# Mutating a minibinder against RNA polymerase subunit Rpo11

The target is the archaeal DNA-directed RNA polymerase subunit Rpo11.

Target sequence: MEVTVVNKTKNELEFEIHGASETLLGPLMNHTLANSNVEYASYYMGHIVLDNPKFYVRTKKGTPKASVLKAVEKIIADIKVTSKAISK

Starting minibinder sequence: EDLKELLKNPGAYNDRIYEVIQQAYYIVRFLRSEPDDDEELDKTADKSLEILEELMEQYEKYREKKRRNN

The predicted pose of the binder on its target:
């Protein structure tokens, strides 16, 4: 699995996530958008064979890196609650 | 949305959750490698990577145990 930069500026980041699915990208978008520093975020799957999924974020304050990292922390928190139940 | 629905179901340790953990891991790894001046963000990324690695290991052990029992 590989992640590559499509576009990057001070307040914009677009990257491809080879093999990603909406199961991750949907919640990632929702948590990213919930951050008041984020002006816009979206993902698109493209053609299943010809394209790789992409994620886009534009911030009005702070960096895109910060906003996406925070969104991942929320995803981890959701997973950890469930993972704790299965470790036995 | 799909993640929340998935987590509500029994078998929260299914292959789809494992894939989500893997995807999150590679995204954080990518973000960690990006140049910036913020050491606190890098610490956050490193912590998330450690947690995601632990989660992947837990799911691998569970998946192997399940296969042997079936």
């Amino acid at each position: 699995m590989e992640v590559t930069v499509v576009n990057k500026t001070k307040n914009e980041l677009e990257f491809e996530i080879h093999g990603a699915s909406e199961t991750l990208l949907g919640p990632l978008m929702n948590h990213t958008l919930a951050n008041s520093n984020v002006e816009y975020a979206s993902y698109y799957m493209g053609h299943i064979v010809l394209d790789n999924p992409k994620f886009y974020v534009r911030t009005k304050k702070g960096t895109p890196k910060a906003s996406v990292l925070k969104a991942v922390e929320k995803i981890i928190a959701d997973i950890k609650v469930t993972s704790k139940a299965i470790s036995k | 949305e799909d993640l929340k629905e998935l987590l509500k179901n029994p078998g929260a340790y299914n292959d789809r959750i494992y894939e989500v953990i893997q995807q999150a891991y590679y995204i954080v790894r990518f973000l960690r490698s990006e140049p910036d001046d913020d050491e606190e963000l890098d610490k956050t990324a490193d912590k998330s990577l450690e947690i995601l690695e632990e989660l992947m290991e837990q799911y691998e052990k569970y998946r192997e145990k399940k296969r042997r029992n079936n």

Every structure and binding outcome described here is a computational prediction rather than a measurement.

## 1. I21V

The I21V mutant's predicted engagement with the target remains steady, so the starting design stays the incumbent, the best design so far. Ile21, in the binder's second helix, rests against target Ile79, and valine keeps that contact despite being a carbon shorter. A hydrogen bond from binder Arg16 to target Thr23 disappears at no evident cost.

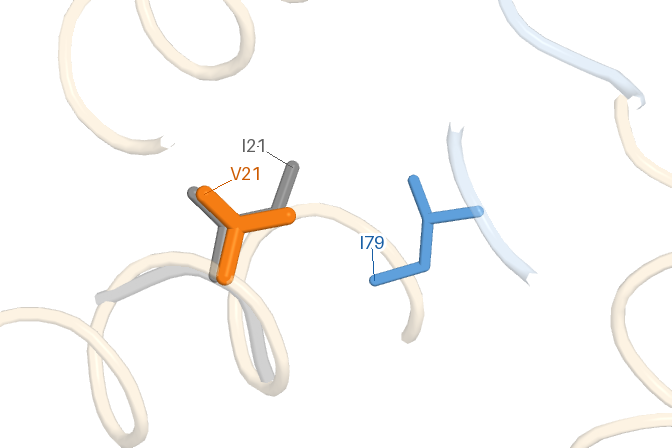
I21V beside target Ile79, with the old side chain in gray, the new one in orange and the target in blue. Throughout, dashed lines are the polar contacts of just the one model drawn; only those that persist from model to model count as bonds in the text.

## 2. L7H/I51D

The L7H/I51D mutant is predicted to engage the target about as strongly as the incumbent, which stays. In the binder's third helix, Asp51 keeps isoleucine's contacts with target Ile76 and Lys80 and adds a salt bridge to the lysine. In the first helix, His7 gives up leucine's packing against target Asp78 and Thr82, and binder Leu3 leaves target Pro27. The new charge pair may offset the lost packing.

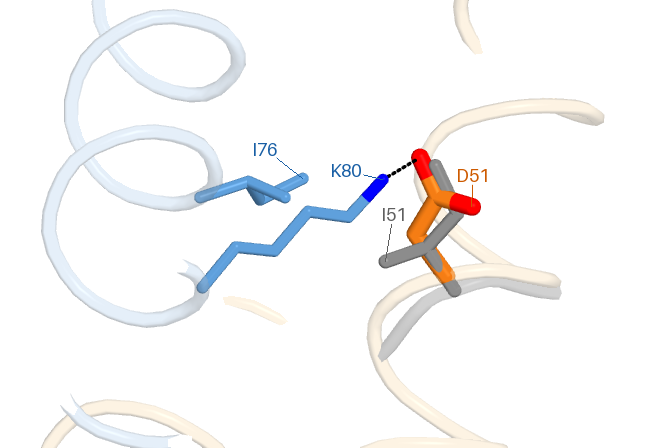
I51D with target Ile76 and Lys80.

## 3. R32Q/D36P

The modelled interaction of R32Q/D36P keeps the strength of the incumbent, and neither mutation is adopted. Binder position 32, in the second helix, only grazes target Lys65 as either residue. In the following loop, Pro36 replaces aspartate's packing and salt bridge to that lysine with a backbone hydrogen bond. Binder Pro35 gains a backbone hydrogen bond to target Lys8, which may help compensate.

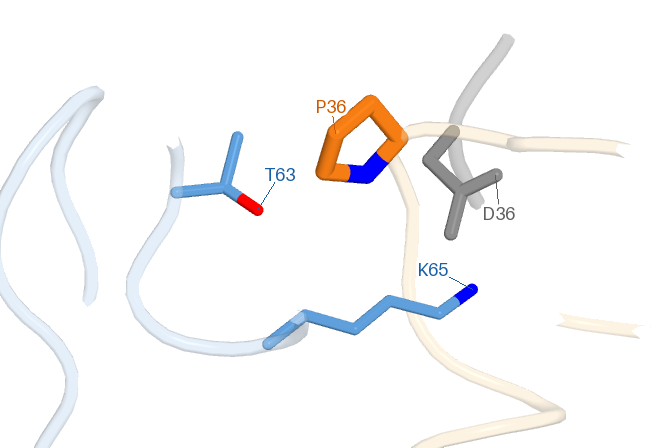
D36P with target Thr63 and Lys65.

## 4. Q58N

With Q58N, the predicted complex seems just as tightly bound, and the incumbent stands. Gln58, in the binder's third helix, hydrogen-bonds to target Ser83, which the shorter asparagine scarcely reaches. Binder Leu7 meanwhile picks up target Ile79. The hydrogen bond appears dispensable, as is common where water can take over.

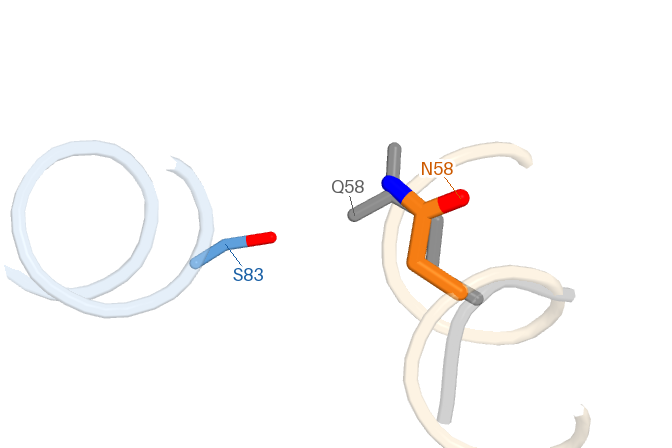
Q58N with target Ser83.

## 5. Q58S

For Q58S, computed binding is on a par with the incumbent, which is retained. Serine also forfeits the hydrogen bond to target Ser83 and merely brushes target Ser87, while binder Leu7 again gains target Ile79. This supports the inference that glutamine contributes little here.

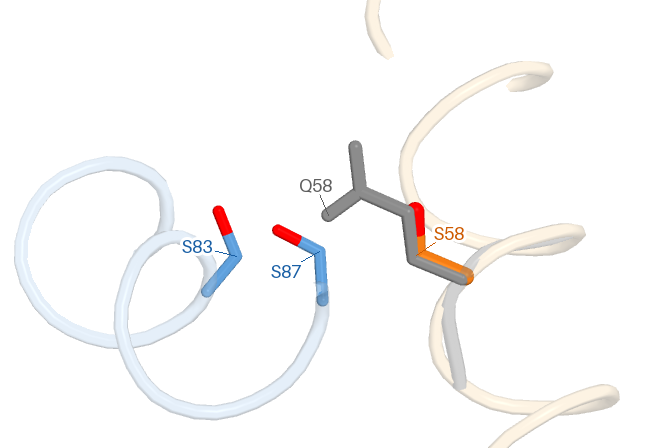
Q58S with target Ser83 and Ser87.

## 6. E34H

Introduced into the incumbent, E34H is predicted to preserve binding and is not carried forward. Glu34, in a binder loop, lies against target Lys8 and forms a salt bridge with it. Histidine instead meets target Val5 and makes a backbone hydrogen bond to target Lys65, while binder Phe30 gains target Thr4. The exchange appears to be an even one.

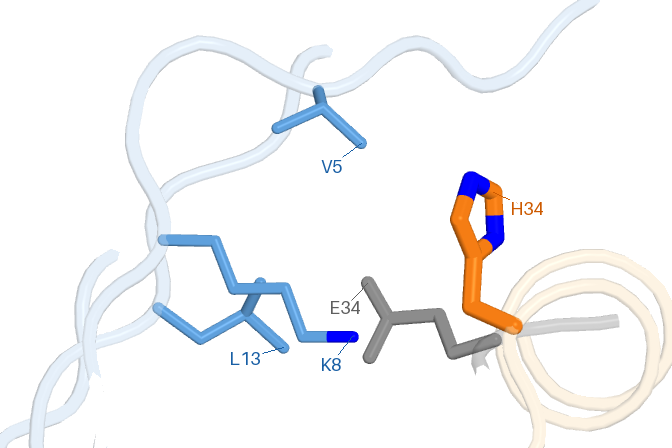
E34H with target Val5, Lys8 and Leu13.

## 7. I27W/Y59V

The I27W/Y59V mutant's predicted engagement fades, so the incumbent stays. Ile27, in the binder's second helix, touches target Phe15 and Ile17. Tryptophan adds target Leu24, Leu25, Leu28, Phe55 and Val68, and the binder's first helix also gains contacts. However, Val59 in the third helix loses tyrosine's contact with target Ile86, and binder Val20 leaves target Leu24.

The bulky indole may crowd its site, or the missing ring at position 59 may be to blame. Either way, more contacts need not mean better predicted binding.

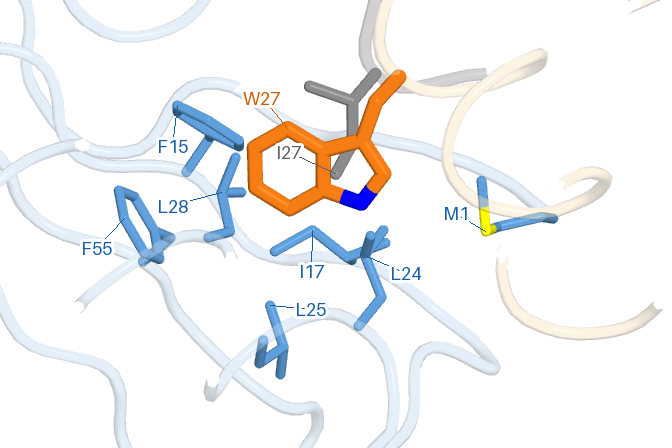
I27W among target Phe15, Ile17, Leu24, Leu25, Leu28 and Phe55.

## 8. Q23R/Q58F

The Q23R/Q58F mutant is expected to engage the target as strongly as the incumbent and is set aside. Gln23, in the binder's second helix, fits against target Met1, Ala20 and Leu24 and hydrogen-bonds to the side chain and backbone of Ser21. Arginine shifts to the target stretch from Ile17 to Ala20, bonding to the His18 backbone, and binder Tyr26 moves from target Met1 to Glu2. Binder Phe58 trades a hydrogen bond for packing along target Ser83, Ile86 and Ser87. These changes may cancel, or each may matter little.

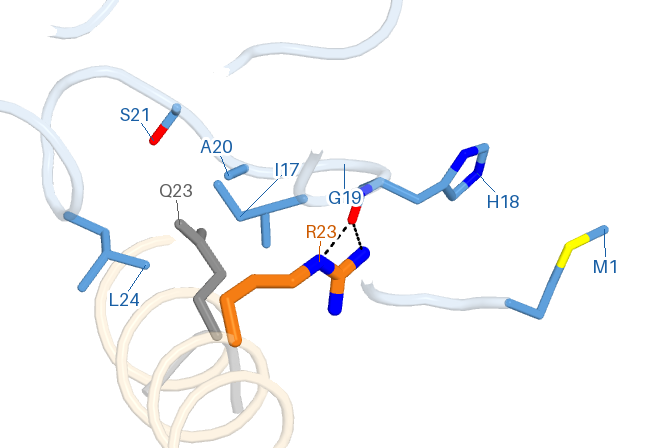
Q23R with target Met1, Ile17 through Ser21, and Leu24.

## 9. V20L

The computed interaction of V20L matches the incumbent's in strength, so valine stays. Val20, in the binder's second helix, contacts target Thr23 and Leu24, and the longer leucine also reaches target Ile75 and Ile79. Binder Ile27 gains target Leu24, while binder Leu55 loses target Lys80. The site seems to accept extra hydrophobic bulk without rewarding it.

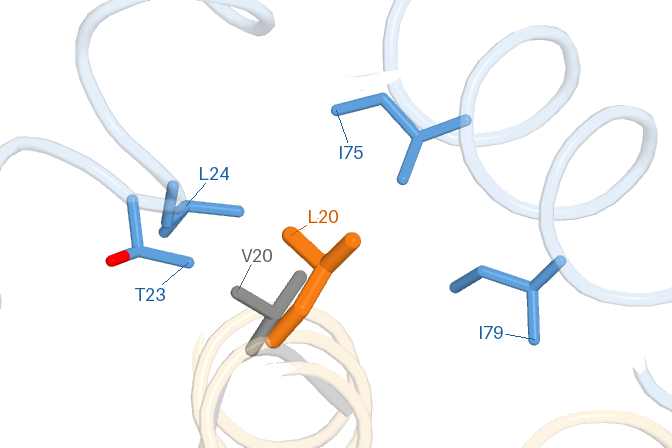
V20L with target Thr23, Leu24, Ile75 and Ile79.

## 10. L3E/Y26M

With L3E/Y26M, the modelled complex seems as tightly bound as before, and the incumbent remains. In the binder's first helix, the charged Glu3 loses leucine's contact with target Pro27. In the second, Met26 meets target Met1 as tyrosine does. Binder Leu7 also leaves target Asp78 and Thr82, and binder Arg16 loses its bond to target Thr23. These contacts may therefore bear little of the load.

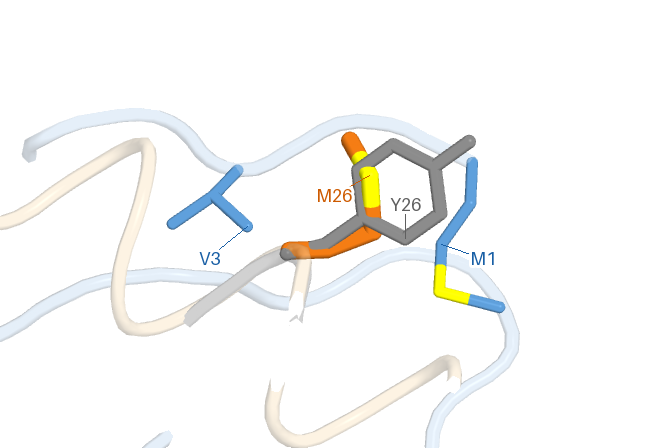
Y26M with target Met1 and Val3.

## 11. L3I/Y59F

For L3I/Y59F, the binding prediction is parity with the incumbent, and the pair is not kept. Binder Ile3 retains leucine's contact with target Pro27 and adds target Ile75. Binder Phe59, unlike the tyrosine it replaces, has no persistent contact with target Ile86 in this mutant. An effect of one mutation could be masking an effect of the other.

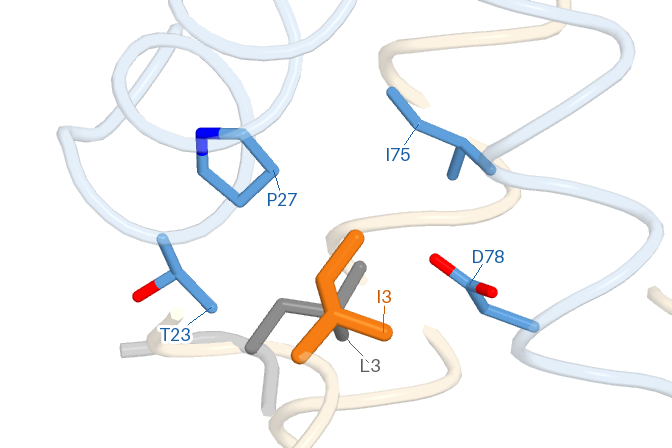
L3I with target Thr23, Pro27, Ile75 and Asp78.

## 12. Y26A

Placed in the incumbent, Y26A is expected to preserve binding, and tyrosine is retained. Even alanine at this second-helix position still touches target Met1. Together with the tolerance of methionine, this suggests that the binder needs no aromatic ring here.

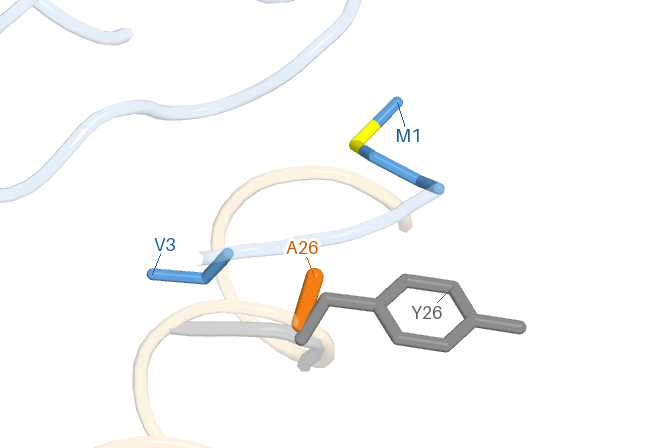
Y26A with target Met1 and Val3.

## 13. Y59F

The Y59F mutant's predicted engagement intensifies, and it becomes the incumbent. Both rings at binder position 59 lie against target Ile86, and removing the hydroxyl may suit that nonpolar partner. Binder Leu7 gains target Ile79, but it does so without benefit in Q58N and Q58S, so the contacts do not fully explain the gain. Alongside L3I, the same phenylalanine lacks its contact and brings no improvement, which suggests that its value depends on context.

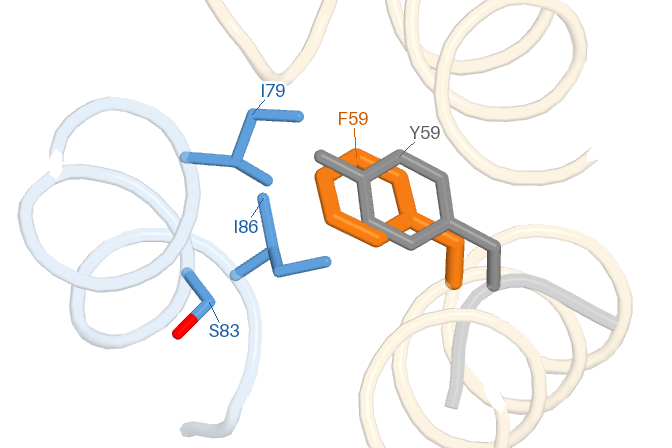
Y59F with target Ile79, Ser83 and Ile86.

## 14. E1P/V28L

The modelled interaction of E1P/V28L gains strength over the incumbent, and both mutations are carried forward with Y59F. At the binder's N terminus, Glu1 only skims target Glu22 and Thr23 in the incumbent, and proline skims just Thr23. In the second helix, Leu28 keeps valine's contact with target Leu69 but loses Val72. Binder Pro10 shifts from target Ile86 to Ala85, and binder Ala45 leaves target Leu69.

These contacts offer no clear explanation. Leucine favors helices more than the β-branched valine does and may steady the binder, but neither mutation is tested alone.

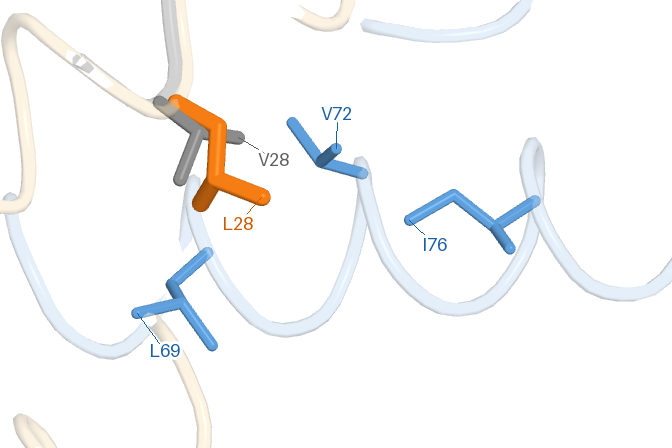
V28L with target Leu69, Val72 and Ile76.

## 15. L6I

With L6I, the predicted complex seems more loosely bound, and the mutation is dropped. Position 6, in the binder's first helix, hardly reaches target Thr23 as either isomer. Binder Pro10 returns from target Ala85 to Ile86, and binder Phe59 adds target Ser83. The loss is not evident from these contacts, though β-branching may disturb the helix or its fit within the binder.

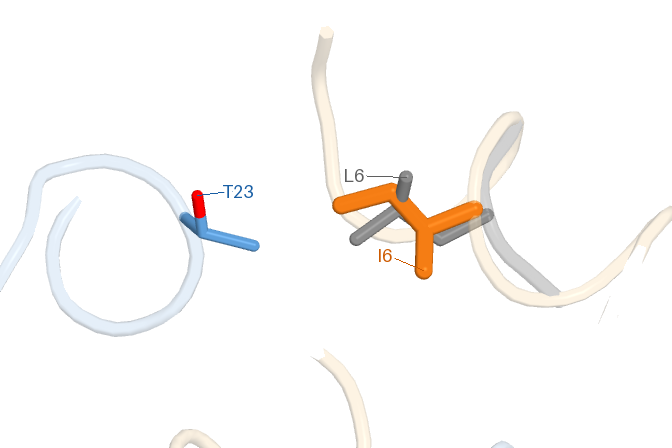
L6I with target Thr23.

## 16. A24L

For A24L, computed binding comes out level with the incumbent, which stays. Ala24, in the binder's second helix, has only glancing contact with target Leu24 and Val72, whereas leucine settles against both and against target Ile75. Binder Ala45 regains target Leu69, binder Ile27 loses target Leu24, and binder Pro10 moves from target Ala85 to Ile86. The new side chain may partly take over its neighbor's packing.

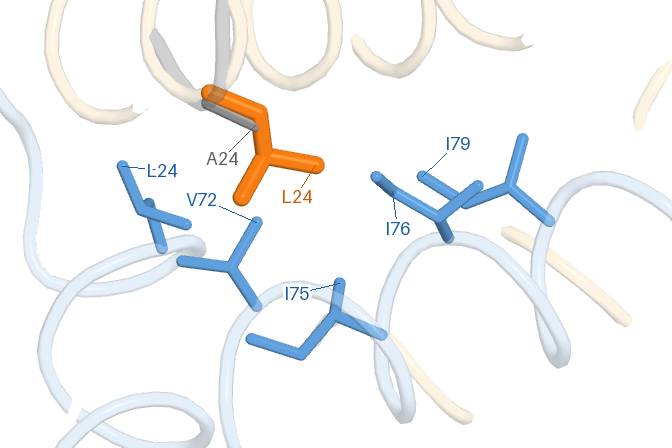
A24L with target Leu24, Val72, Ile75, Ile76 and Ile79.

## 17. Q23Y/S48Y

Built into the incumbent, Q23Y/S48Y is predicted to loosen binding and is discarded. Binder Tyr23 keeps glutamine's packing partners but exchanges the hydrogen bonds to target Ser21 for a bond to the target Gly19 backbone. In the third helix, Tyr48 presses against target Glu73 and Ile76, which serine scarcely touches, while binder Ile51 loses target Ile76. Lost bonding to Ser21 is tolerated in Q23R/Q58F, so the bulk of either new ring may contribute to the decline.

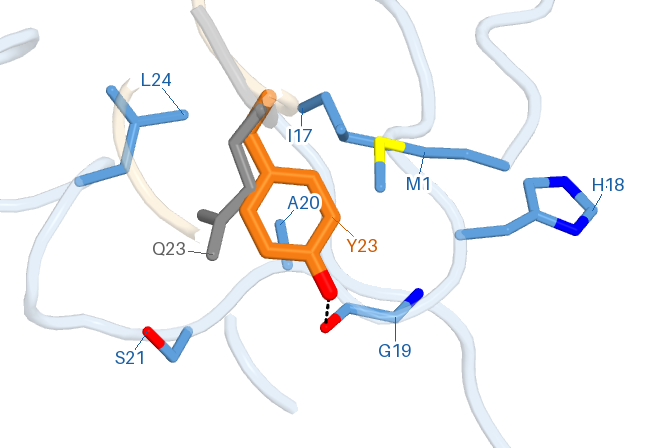
Q23Y with target Met1, Gly19, Ala20, Ser21 and Leu24.

## 18. L7R/I27P

The L7R/I27P mutant's predicted engagement fades sharply, and the incumbent stands. Binder Leu7 contacts target Asp78, Ile79 and Thr82, whereas arginine meets Val81 and Thr82. Binder Pro27 keeps target Ile17 but loses Phe15 and Leu24. Along the same helix, binder Val20 trades target Leu24 for Ile79, and binder Leu28 leaves target Leu69. Proline lacks the amide hydrogen needed within a helix and plausibly distorts this one, although the arginine may share the blame.

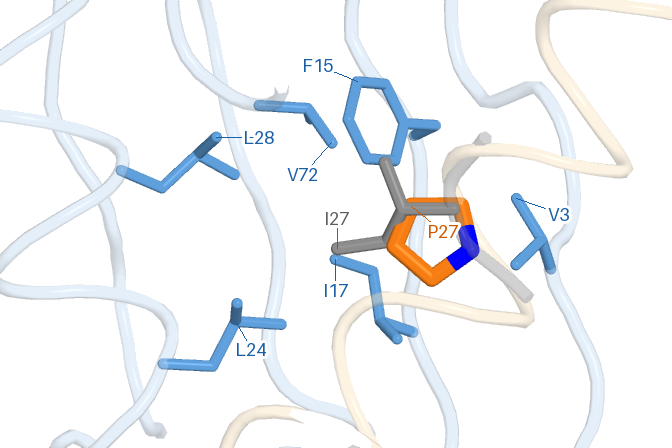
I27P with target Val3, Phe15, Ile17, Leu24, Leu28 and Val72.

## The final design and what the target wants

The best design overall is E1P/V28L/Y59F, which is predicted to bind far better than the starting design and has a confidently modelled interface.

Final sequence: PDLKELLKNPGAYNDRIYEVIQQAYYILRFLRSEPDDDEELDKTADKSLEILEELMEQFEKYREKKRRNN

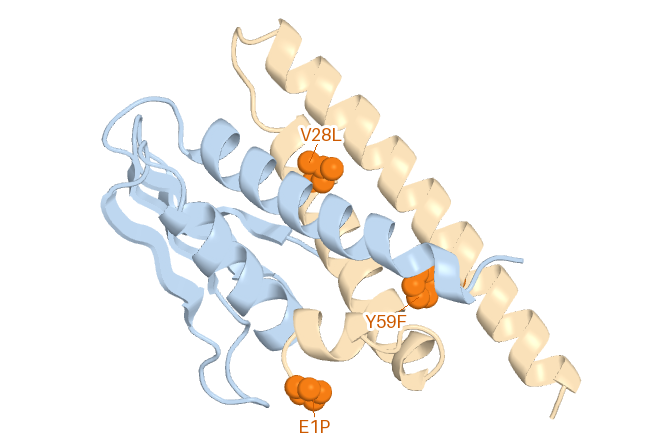
The final complex, with the target in pale blue, the binder in pale orange and the side chains of E1P/V28L/Y59F as orange spheres.

The predictions favor an intact second helix with a hydrophobic face. Binder Val20, Ile21, Leu28 and Leu31 meet the target's helices, while Ile27 and Phe30 cover its strands around Phe15. Binder Leu41, Ile51, Leu52 and Leu55 extend this surface along the target helix bearing Leu69, Ile76 and Ile79, though much of that set is untested. Phenylalanine at binder position 59, against target Ile86, is the only gain traced to a single mutation. Binder Pro1 and Leu28 are favored as a pair.

Polar contacts complete the modelled interface. Binder Gln23 hydrogen-bonds to target Ser21, and salt bridges join binder Glu34 to target Lys8, binder Asp36 and Asp42 to target Lys65, and binder Lys4 to target Asp78. Binder positions 26, 34, 36 and 58 tolerate the replacements tried, and leucine at 20 or 24 adds contact without predicted benefit.

The predictions disfavor isoleucine at binder position 6, tyrosines at 23 and 48 together, tryptophan at 27 with valine at 59, and above all proline at 27 with arginine at 7.